Interviewer: What surface of the target does this nanobody cover?

Designer: The target is a HesB-like domain-containing protein from Nitratidesulfovibrio. The binder's CDR2 lies against an acidic helix, while CDR3 reaches across neighboring strands and loops. Every structure and binding outcome here is computed rather than measured.

Interviewer: The target sequence is: MIILEHDARGILEEYFSENPQSPIRIYVSPRGSKGPHLVLGPDEPTERDHVMQVEGYTFCISQRLAQQVGAVRIRARNAGFEVVSERPLSARTSDAS

The starting binder is: QVQLVESGGGVVQPGRSLRLSCAASGFTFSSYNMGWYRQAPGKQRELVAYIRSKSGIARYADSVKGRFTISRDNSKNTMYLQMNSLKPEDTAVYYCARLDVFDVEDTYWGQGTQVTVSS

The predicted pose of the binder on its target:
């Protein structure tokens, strides 16, 4: 359940033109000015992951995280990736207010 | 510690040029994508241009394409923004930024330099 927006696909193409091909993990960064947030990074899948092919790229996300957040949308922002989920990561997200 | 110091801002008439510089220290400059952002009064900070660490490929916001040129000199740990054909709409504080493609919230900012285009 991963949606790769057109502008984010462009950033992936540019990244992999300069870097080795790798699966891409969606995971939680605990650090951020606004609290925990979803980020990307190169990583190899494990047996505890959902693995999906999206537009020729391999994405992985832990089964627990996927169940928690639902569908994931990857878009471009500020020359990098912004990762937005269907359901919030924590009770302190703005969608609860 | 990461330091980004902008210079070259000022007050100029429309149609004139300015060149901004960003002196970087505290990290391996050649390993990071770098960018220029700007924030006009009453508006959100927006990306103006960025330049890739390895290829040197540059990207520009539509509003500045054809007028601005970003460049970098890795031997001097310095990034530049050549701003030609300046318009009043270009008036803003311009920020140097060290970018993280995988986590946009892990961006380091300079203190900014004011550019004012007035007639």
């Amino acid at each position: 359940m991963i949606i790769l927006e057109h502008d984010a696909r462009g950033i992936l193409e540019e990244y992999f033109s300069e870097n080795p091909q790798s699966p891409i993990r969606i995971y939680v960064s605990p650090r951020g000015s606004k609290g925990p947030h979803l980020v990307l990074g190169p990583d190899e899948p494990t047996e505890r992951d959902h693995v999906m092919q999206v537009e020729g790229y391999t994405f992985c996300i832990s089964q627990r995280l996927a169940q928690q957040v639902g569908a994931v949308r990857i878009r471009a922002r500020n020359a990098g990736f912004e990762v937005v989920s269907e359901r919030p990561l924590s009770a302190r997200t703005s969608d609860a207010s | 510690q990461v330091q980004l110091v902008e210079s070259g801002g000022g007050v100029v008439q429309p149609g004139r040029s300015l060149r901004l510089s960003c002196a970087a220290s505290g990290f391996t400059f050649s390993s990071y994508n770098m960018g220029w952002y700007r924030q006009a009064p009453g508006k959100q900070r927006e990306l103006v241009a960025y330049i890739r660490s390895k290829s040197g490929i540059a990207r520009y916001a539509d509003s500045v394409k054809g007028r601005f040129t970003i460049s970098r000199d890795n031997s001097k740990n310095t990034m530049y923004l050549q701003m030609n054909s300046l318009k009043p709409e270009d008036t803003a504080v311009y920020y140097c930024a060290r970018l993280d493609v995988f986590d946009v919230e892990d961006t380091y900012w300079g203190q900014g330099t004011q550019v004012t285009v007035s007639s």

Numbering runs sequentially along each chain, without an antibody scheme. What happens with V104I, where the binder's CDR3 valine rests against target G80 and F81?

Designer: Predicted binding is about the same, so the starting design remains the incumbent, our best so far. Isoleucine also reaches target R77 and E82, but that extra contact apparently adds little.

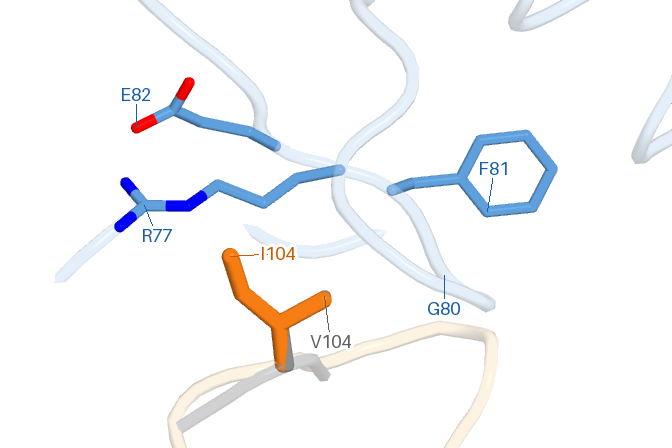
V104I beside target R77, G80, F81 and E82, with the old side chain gray, the new one orange and target residues blue. Dashes in these pictures mark polar contacts in a single prediction; only those that persist from model to model count as bonds in the text.

Interviewer: Binder F102, in CDR3, touches target Y15, L40, G41, P42 and F81, and shares a backbone hydrogen bond with L40. What about F102V?

Designer: It is predicted to impair binding severely, and no reliable bound arrangement emerges. Valine is probably too small to span the surface that the ring covers.

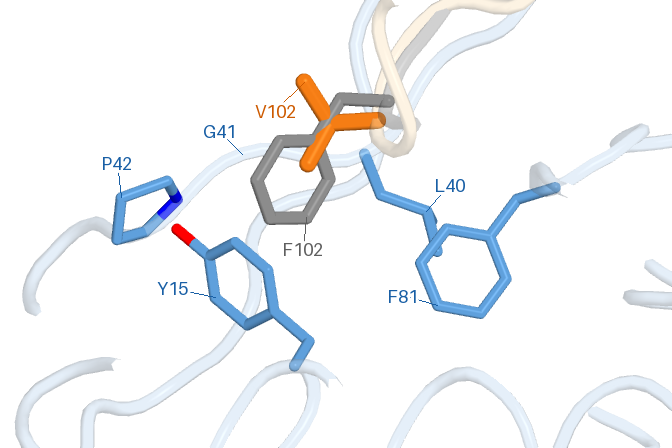
F102V among target Y15, L40, G41, P42 and F81.

Interviewer: In CDR2, S55 sits against target E18 and hydrogen-bonds to it through both backbone and side chain. How does S55T fare?

Designer: It comes out level with the incumbent in the prediction and is not kept. Threonine makes the same contacts, presumably because it also carries a hydroxyl on a short side chain.

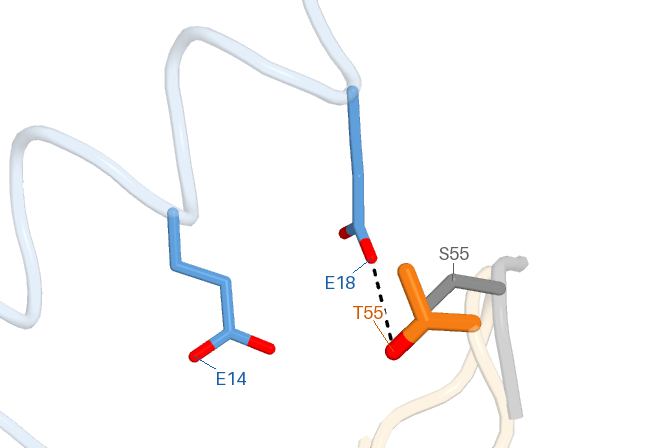
S55T near target E14 and E18.

Interviewer: What about K54Y, V101I and E105R together? K54 touches target E18 and hydrogen-bonds to N19, V101 meets target F81 through packing and a backbone hydrogen bond, and E105 lies against target H37.

Designer: The modelled interaction gets weaker. The binder's placement becomes uncertain, so there are no new contacts to interpret, and no single edit can take the blame.

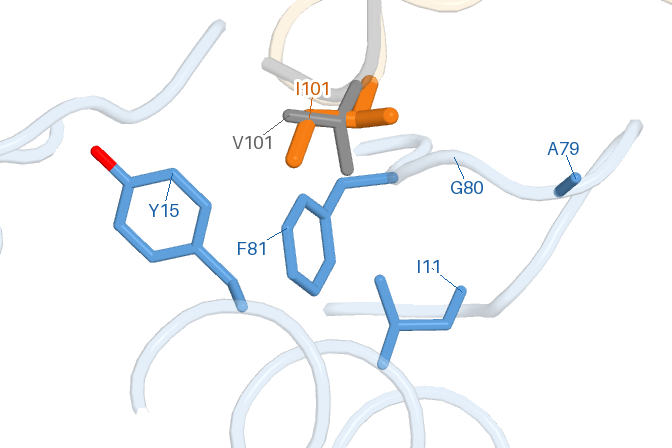
V101I near target I11, Y15 and F81.

Interviewer: And E105D alone, shortening the CDR3 side chain beside target H37?

Designer: Computed binding hardly moves, and the incumbent stays. Aspartate trades the H37 contact for a salt bridge with target R77, possibly an even exchange.

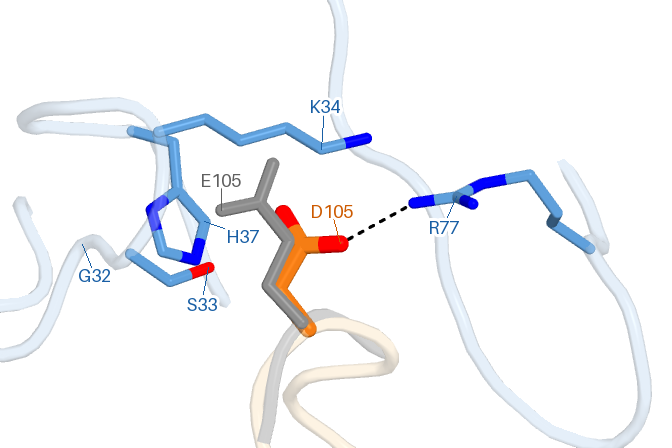
E105D with target S33, H37 and R77.

Interviewer: V101E puts a charge where the CDR3 valine touches target F81 and pairs with its backbone. What follows?

Designer: It is predicted to improve binding greatly, and this design becomes the incumbent. Glutamate keeps the backbone hydrogen bond but loses the packing against F81, while binder R59 gains packing against target E14. Those contacts don't readily explain so large a gain. The position may suit a polar side chain despite its hydrophobic neighbors.

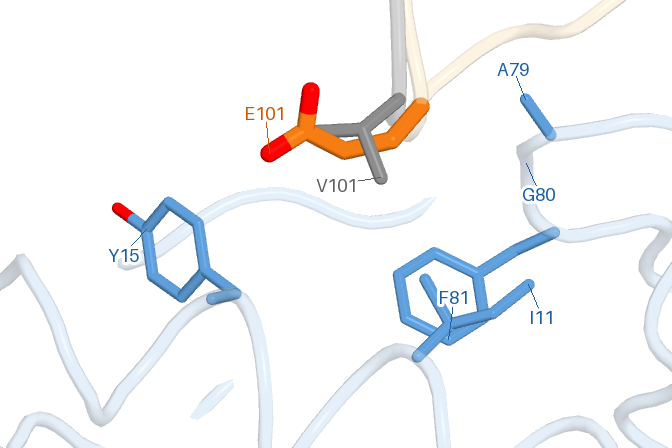
V101E near target I11, Y15 and F81.

Interviewer: With E101 in place, what do A58G, D100N and V104I do? A58 in CDR2 and D100 in CDR3 have no consistent target contact, while V104 now touches target R77, G80 and F81.

Designer: The design comes out ahead in the prediction, so all three edits join the incumbent. G58 and N100 still lack stable contacts, and I104 meets target R77, G80 and E82. Binder E105 gains a hydrogen bond to target S33, while binder S55 loses its packing against E18. Since V104I alone is neutral in the starting design, the other edits may help by adjusting loop shape, but their contributions cannot be separated.

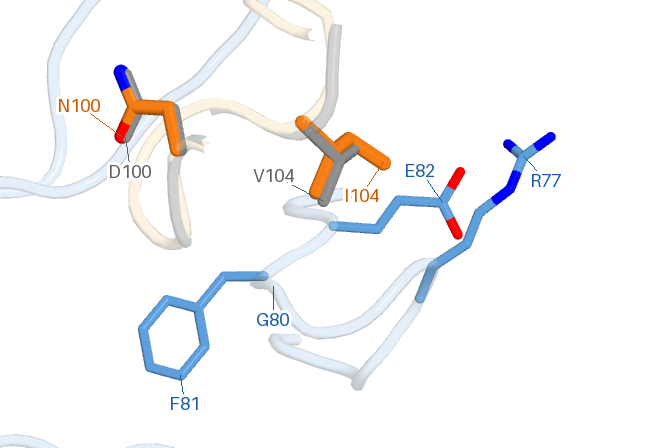
V104I and D100N with target R77, G80, F81 and E82.

Interviewer: How about S55Y, R59H and E101L? S55 hydrogen-bonds to target E18, R59 forms a salt bridge with target E14, and E101 pairs with the backbone of target F81.

Designer: That combination is computed to be highly unfavorable. Y55 touches E18 without the hydrogen bonds, and H59 only grazes E14. L101 keeps the backbone bond and adds packing against target I11, Y15 and F81. Elsewhere, binder K54 gains a hydrogen bond to the E18 backbone, but binder Y50 loses hold of E14. Lost polar contacts along the helix may contribute, though no edit is isolated.

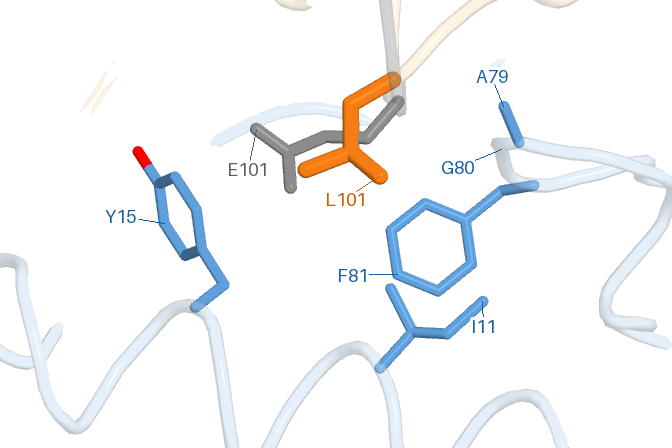
E101L near target I11, Y15 and F81.

Interviewer: F102Y adds a hydroxyl to the ring lying among target Y15, L40, G41, P42 and F81. What is the result?

Designer: The modelled interaction gets much weaker. Tyrosine hydrogen-bonds to Y15, but loses the F81 contact and the backbone bond to L40. Accommodating the hydroxyl probably shifts the residue out of a close fit.

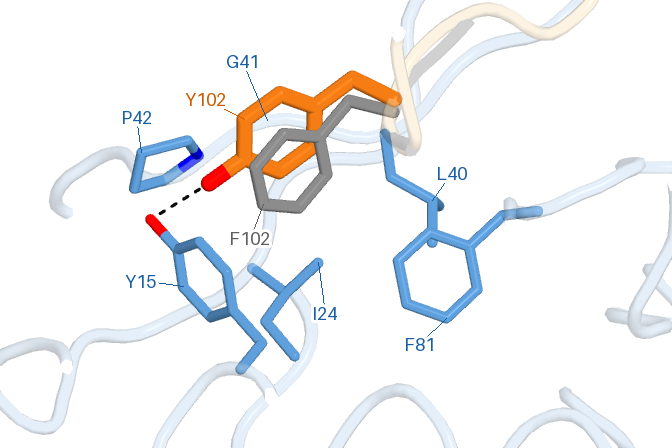
F102Y among target Y15, I24, L40, P42 and F81.

Interviewer: What does E101I do, replacing the glutamate whose contact is a backbone bond to target F81?

Designer: It comes out far behind in the prediction. Isoleucine retains that bond and adds packing against target Y15 and F81. With valine also trailing glutamate, and leucine appearing in a losing combination, I infer that charge or polarity matters more here than hydrophobic contact.

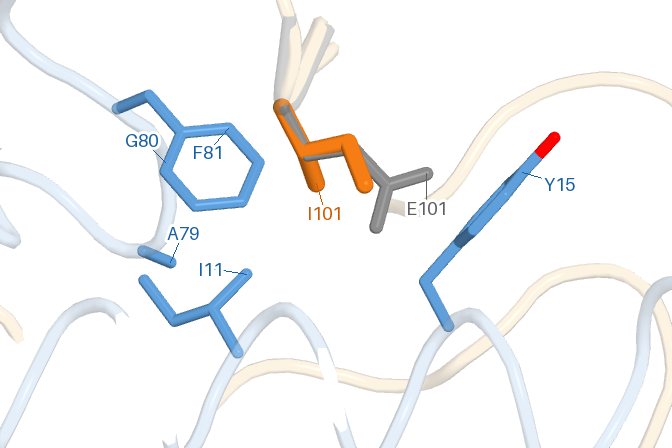
E101I near target I11, Y15 and F81.

Interviewer: Consider R59S, F102L and D103N. R59 pairs with target E14, F102 occupies the patch around target Y15 and L40, and D103 touches target H37 and V39, hydrogen-bonding to the histidine.

Designer: Together they are predicted to impair binding heavily, leaving no dependable pose. Removing a salt-bridging group, an aromatic ring and a negative charge could each matter, but their shares are unknown.

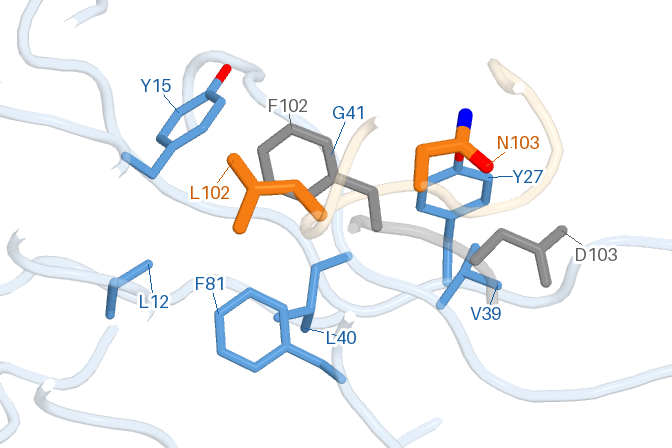
F102L and D103N with target Y15, V39, L40 and F81.

Interviewer: And D103G alone, at that same contact with target H37 and V39?

Designer: It is computed to be strongly unfavorable, and the binder cannot be placed with confidence. Glycine has no side chain to bond with H37, and its flexibility may also unsettle the neighboring binder residue, F102.

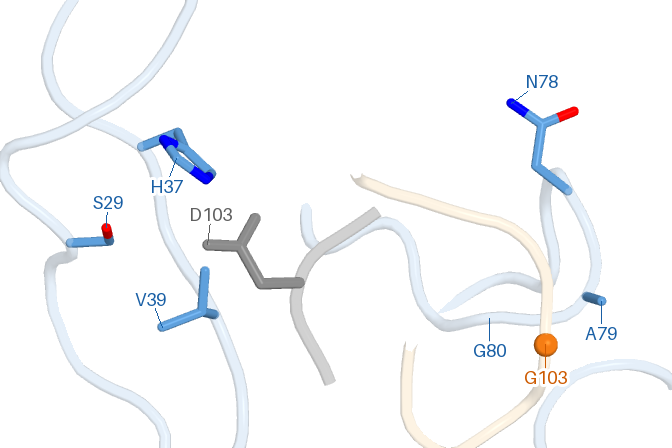
D103G, laid onto the earlier design's pose, near target S29, H37 and V39.

Interviewer: What about R52N, K54H and F102L? R52 forms salt bridges with target E14 and E18, K54 contacts target E18 and N19, and F102 lies in its patch by target Y15.

Designer: This design falls far behind in the prediction, with no trustworthy bound structure. It removes positive charge facing the acidic helix along with the CDR3 ring, and either loss could be responsible.

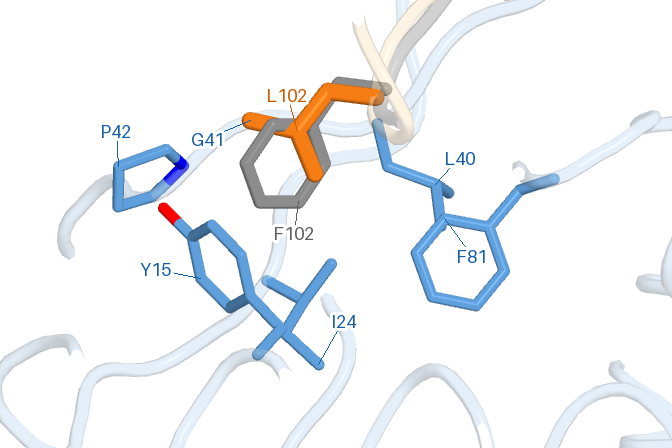
F102L among target Y15, I24, L40, P42 and F81.

Interviewer: How do Y50H, R52N and I104Y fare? Y50 hydrogen-bonds to target E14 and touches A79, R52 bridges target E14 and E18, and I104 rests against target R77, G80 and E82.

Designer: The modelled interaction weakens sharply. H50 keeps only A79, and N52 scarcely reaches either glutamate. Y104 gains a hydrogen bond to R77 but leaves G80, and binder S55 loses its backbone bond to E18. The missing salt bridges are a plausible cause, though this design cannot establish that.

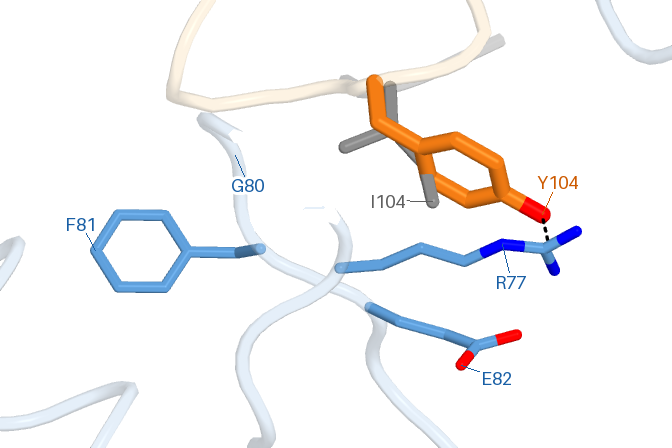
I104Y beside target R77, G80, F81 and E82.

Interviewer: Binder L99, in CDR3, only brushes target A79. What happens with L99F?

Designer: The edit is predicted to impair binding by a wide margin. Phenylalanine does settle against A79, but binder E105 loses its hydrogen bond to target S33. The bulkier ring may distort the loop.

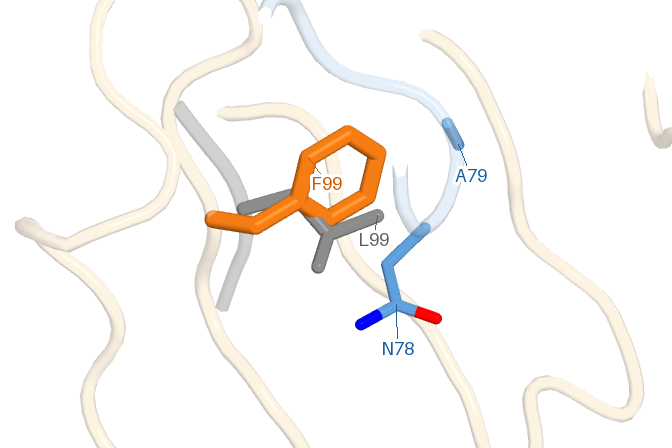
L99F beside target N78 and A79.

Interviewer: And S55D, at the serine that hydrogen-bonds to target E18?

Designer: It is computed to be very unfavorable. The hydrogen bonds disappear, and aspartate places a negative charge close to E18. Repulsion and the loss of a hydrogen-bond donor are likely reasons, consistent with threonine being tolerated.

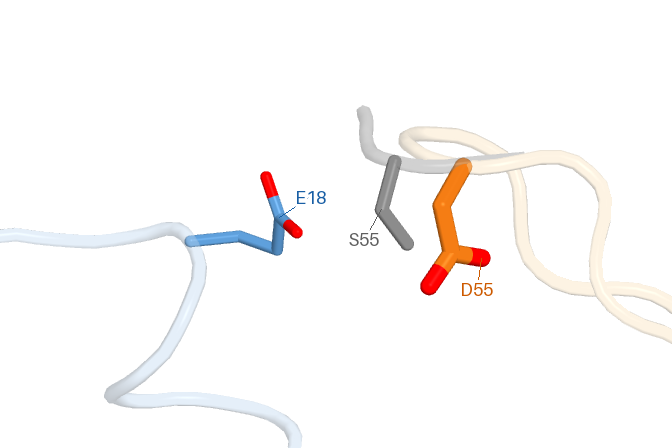
S55D beside target E18.

Interviewer: What does Y50H do alone, given that this CDR2 tyrosine touches target E14 and A79 and hydrogen-bonds to E14?

Designer: Predicted binding is essentially unchanged, so the incumbent stands. Histidine keeps A79 but loses E14, and binder Y37 and R59 lose packing against target N78 and E14, respectively. The tyrosine's hydrogen bond seems dispensable, which points toward R52N, I104Y or a combined effect in the earlier design containing Y50H.

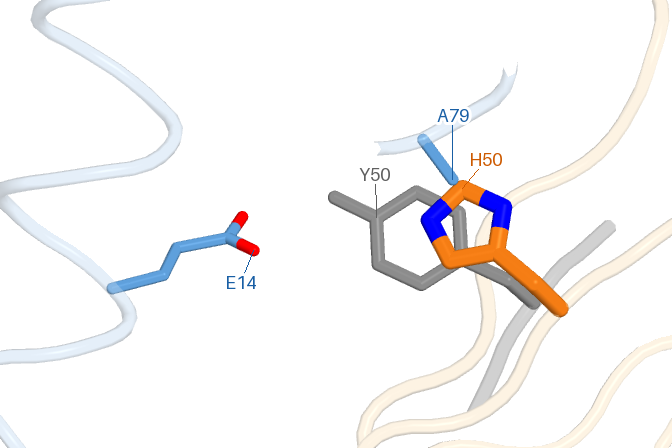
Y50H near target E14 and A79.

Interviewer: Which design is best overall?

Designer: The one carrying A58G, D100N, V101E and V104I. It comes out far ahead of the start in the prediction, with a confidently modelled interface.

Its sequence is: QVQLVESGGGVVQPGRSLRLSCAASGFTFSSYNMGWYRQAPGKQRELVAYIRSKSGIGRYADSVKGRFTISRDNSKNTMYLQMNSLKPEDTAVYYCARLNEFDIEDTYWGQGTQVTVSS

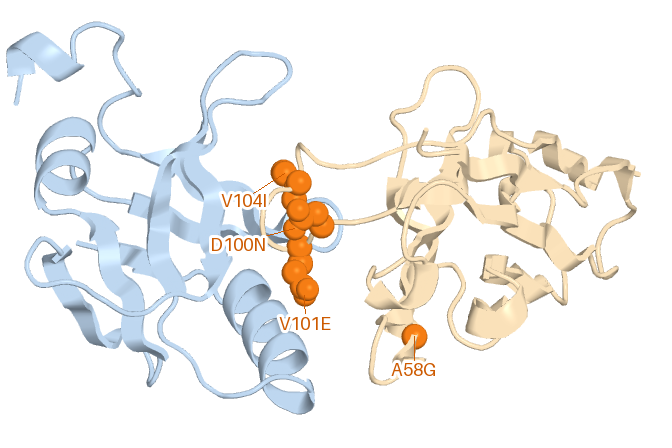
The whole final complex, with the target pale blue, the binder pale orange and side chains that differ from the start as orange spheres.

Interviewer: So what does this target want from a binder?

Designer: In CDR3, the predictions favor phenylalanine at 102, fitted against target Y15, L40, G41, P42 and F81, and aspartate at 103, hydrogen-bonded to target H37. They prefer glutamate at 101 to valine or isoleucine, with the backbones of 101 and 102 bonded to target F81 and L40. In CDR2, they favor a small hydroxyl side chain at 55, facing target E18. Positive charge from binder R52, K54 and R59 also appears to suit the acidic helix, although that evidence comes only from combined edits.

There is some latitude for histidine at binder position 50, valine or isoleucine at 104, and either acidic residue at 105. The predictions argue against shrinking F102 or adding a hydroxyl to it, removing the side chain at 103, putting an acid at 55, and seeking extra hydrophobic contact at 99 or 101.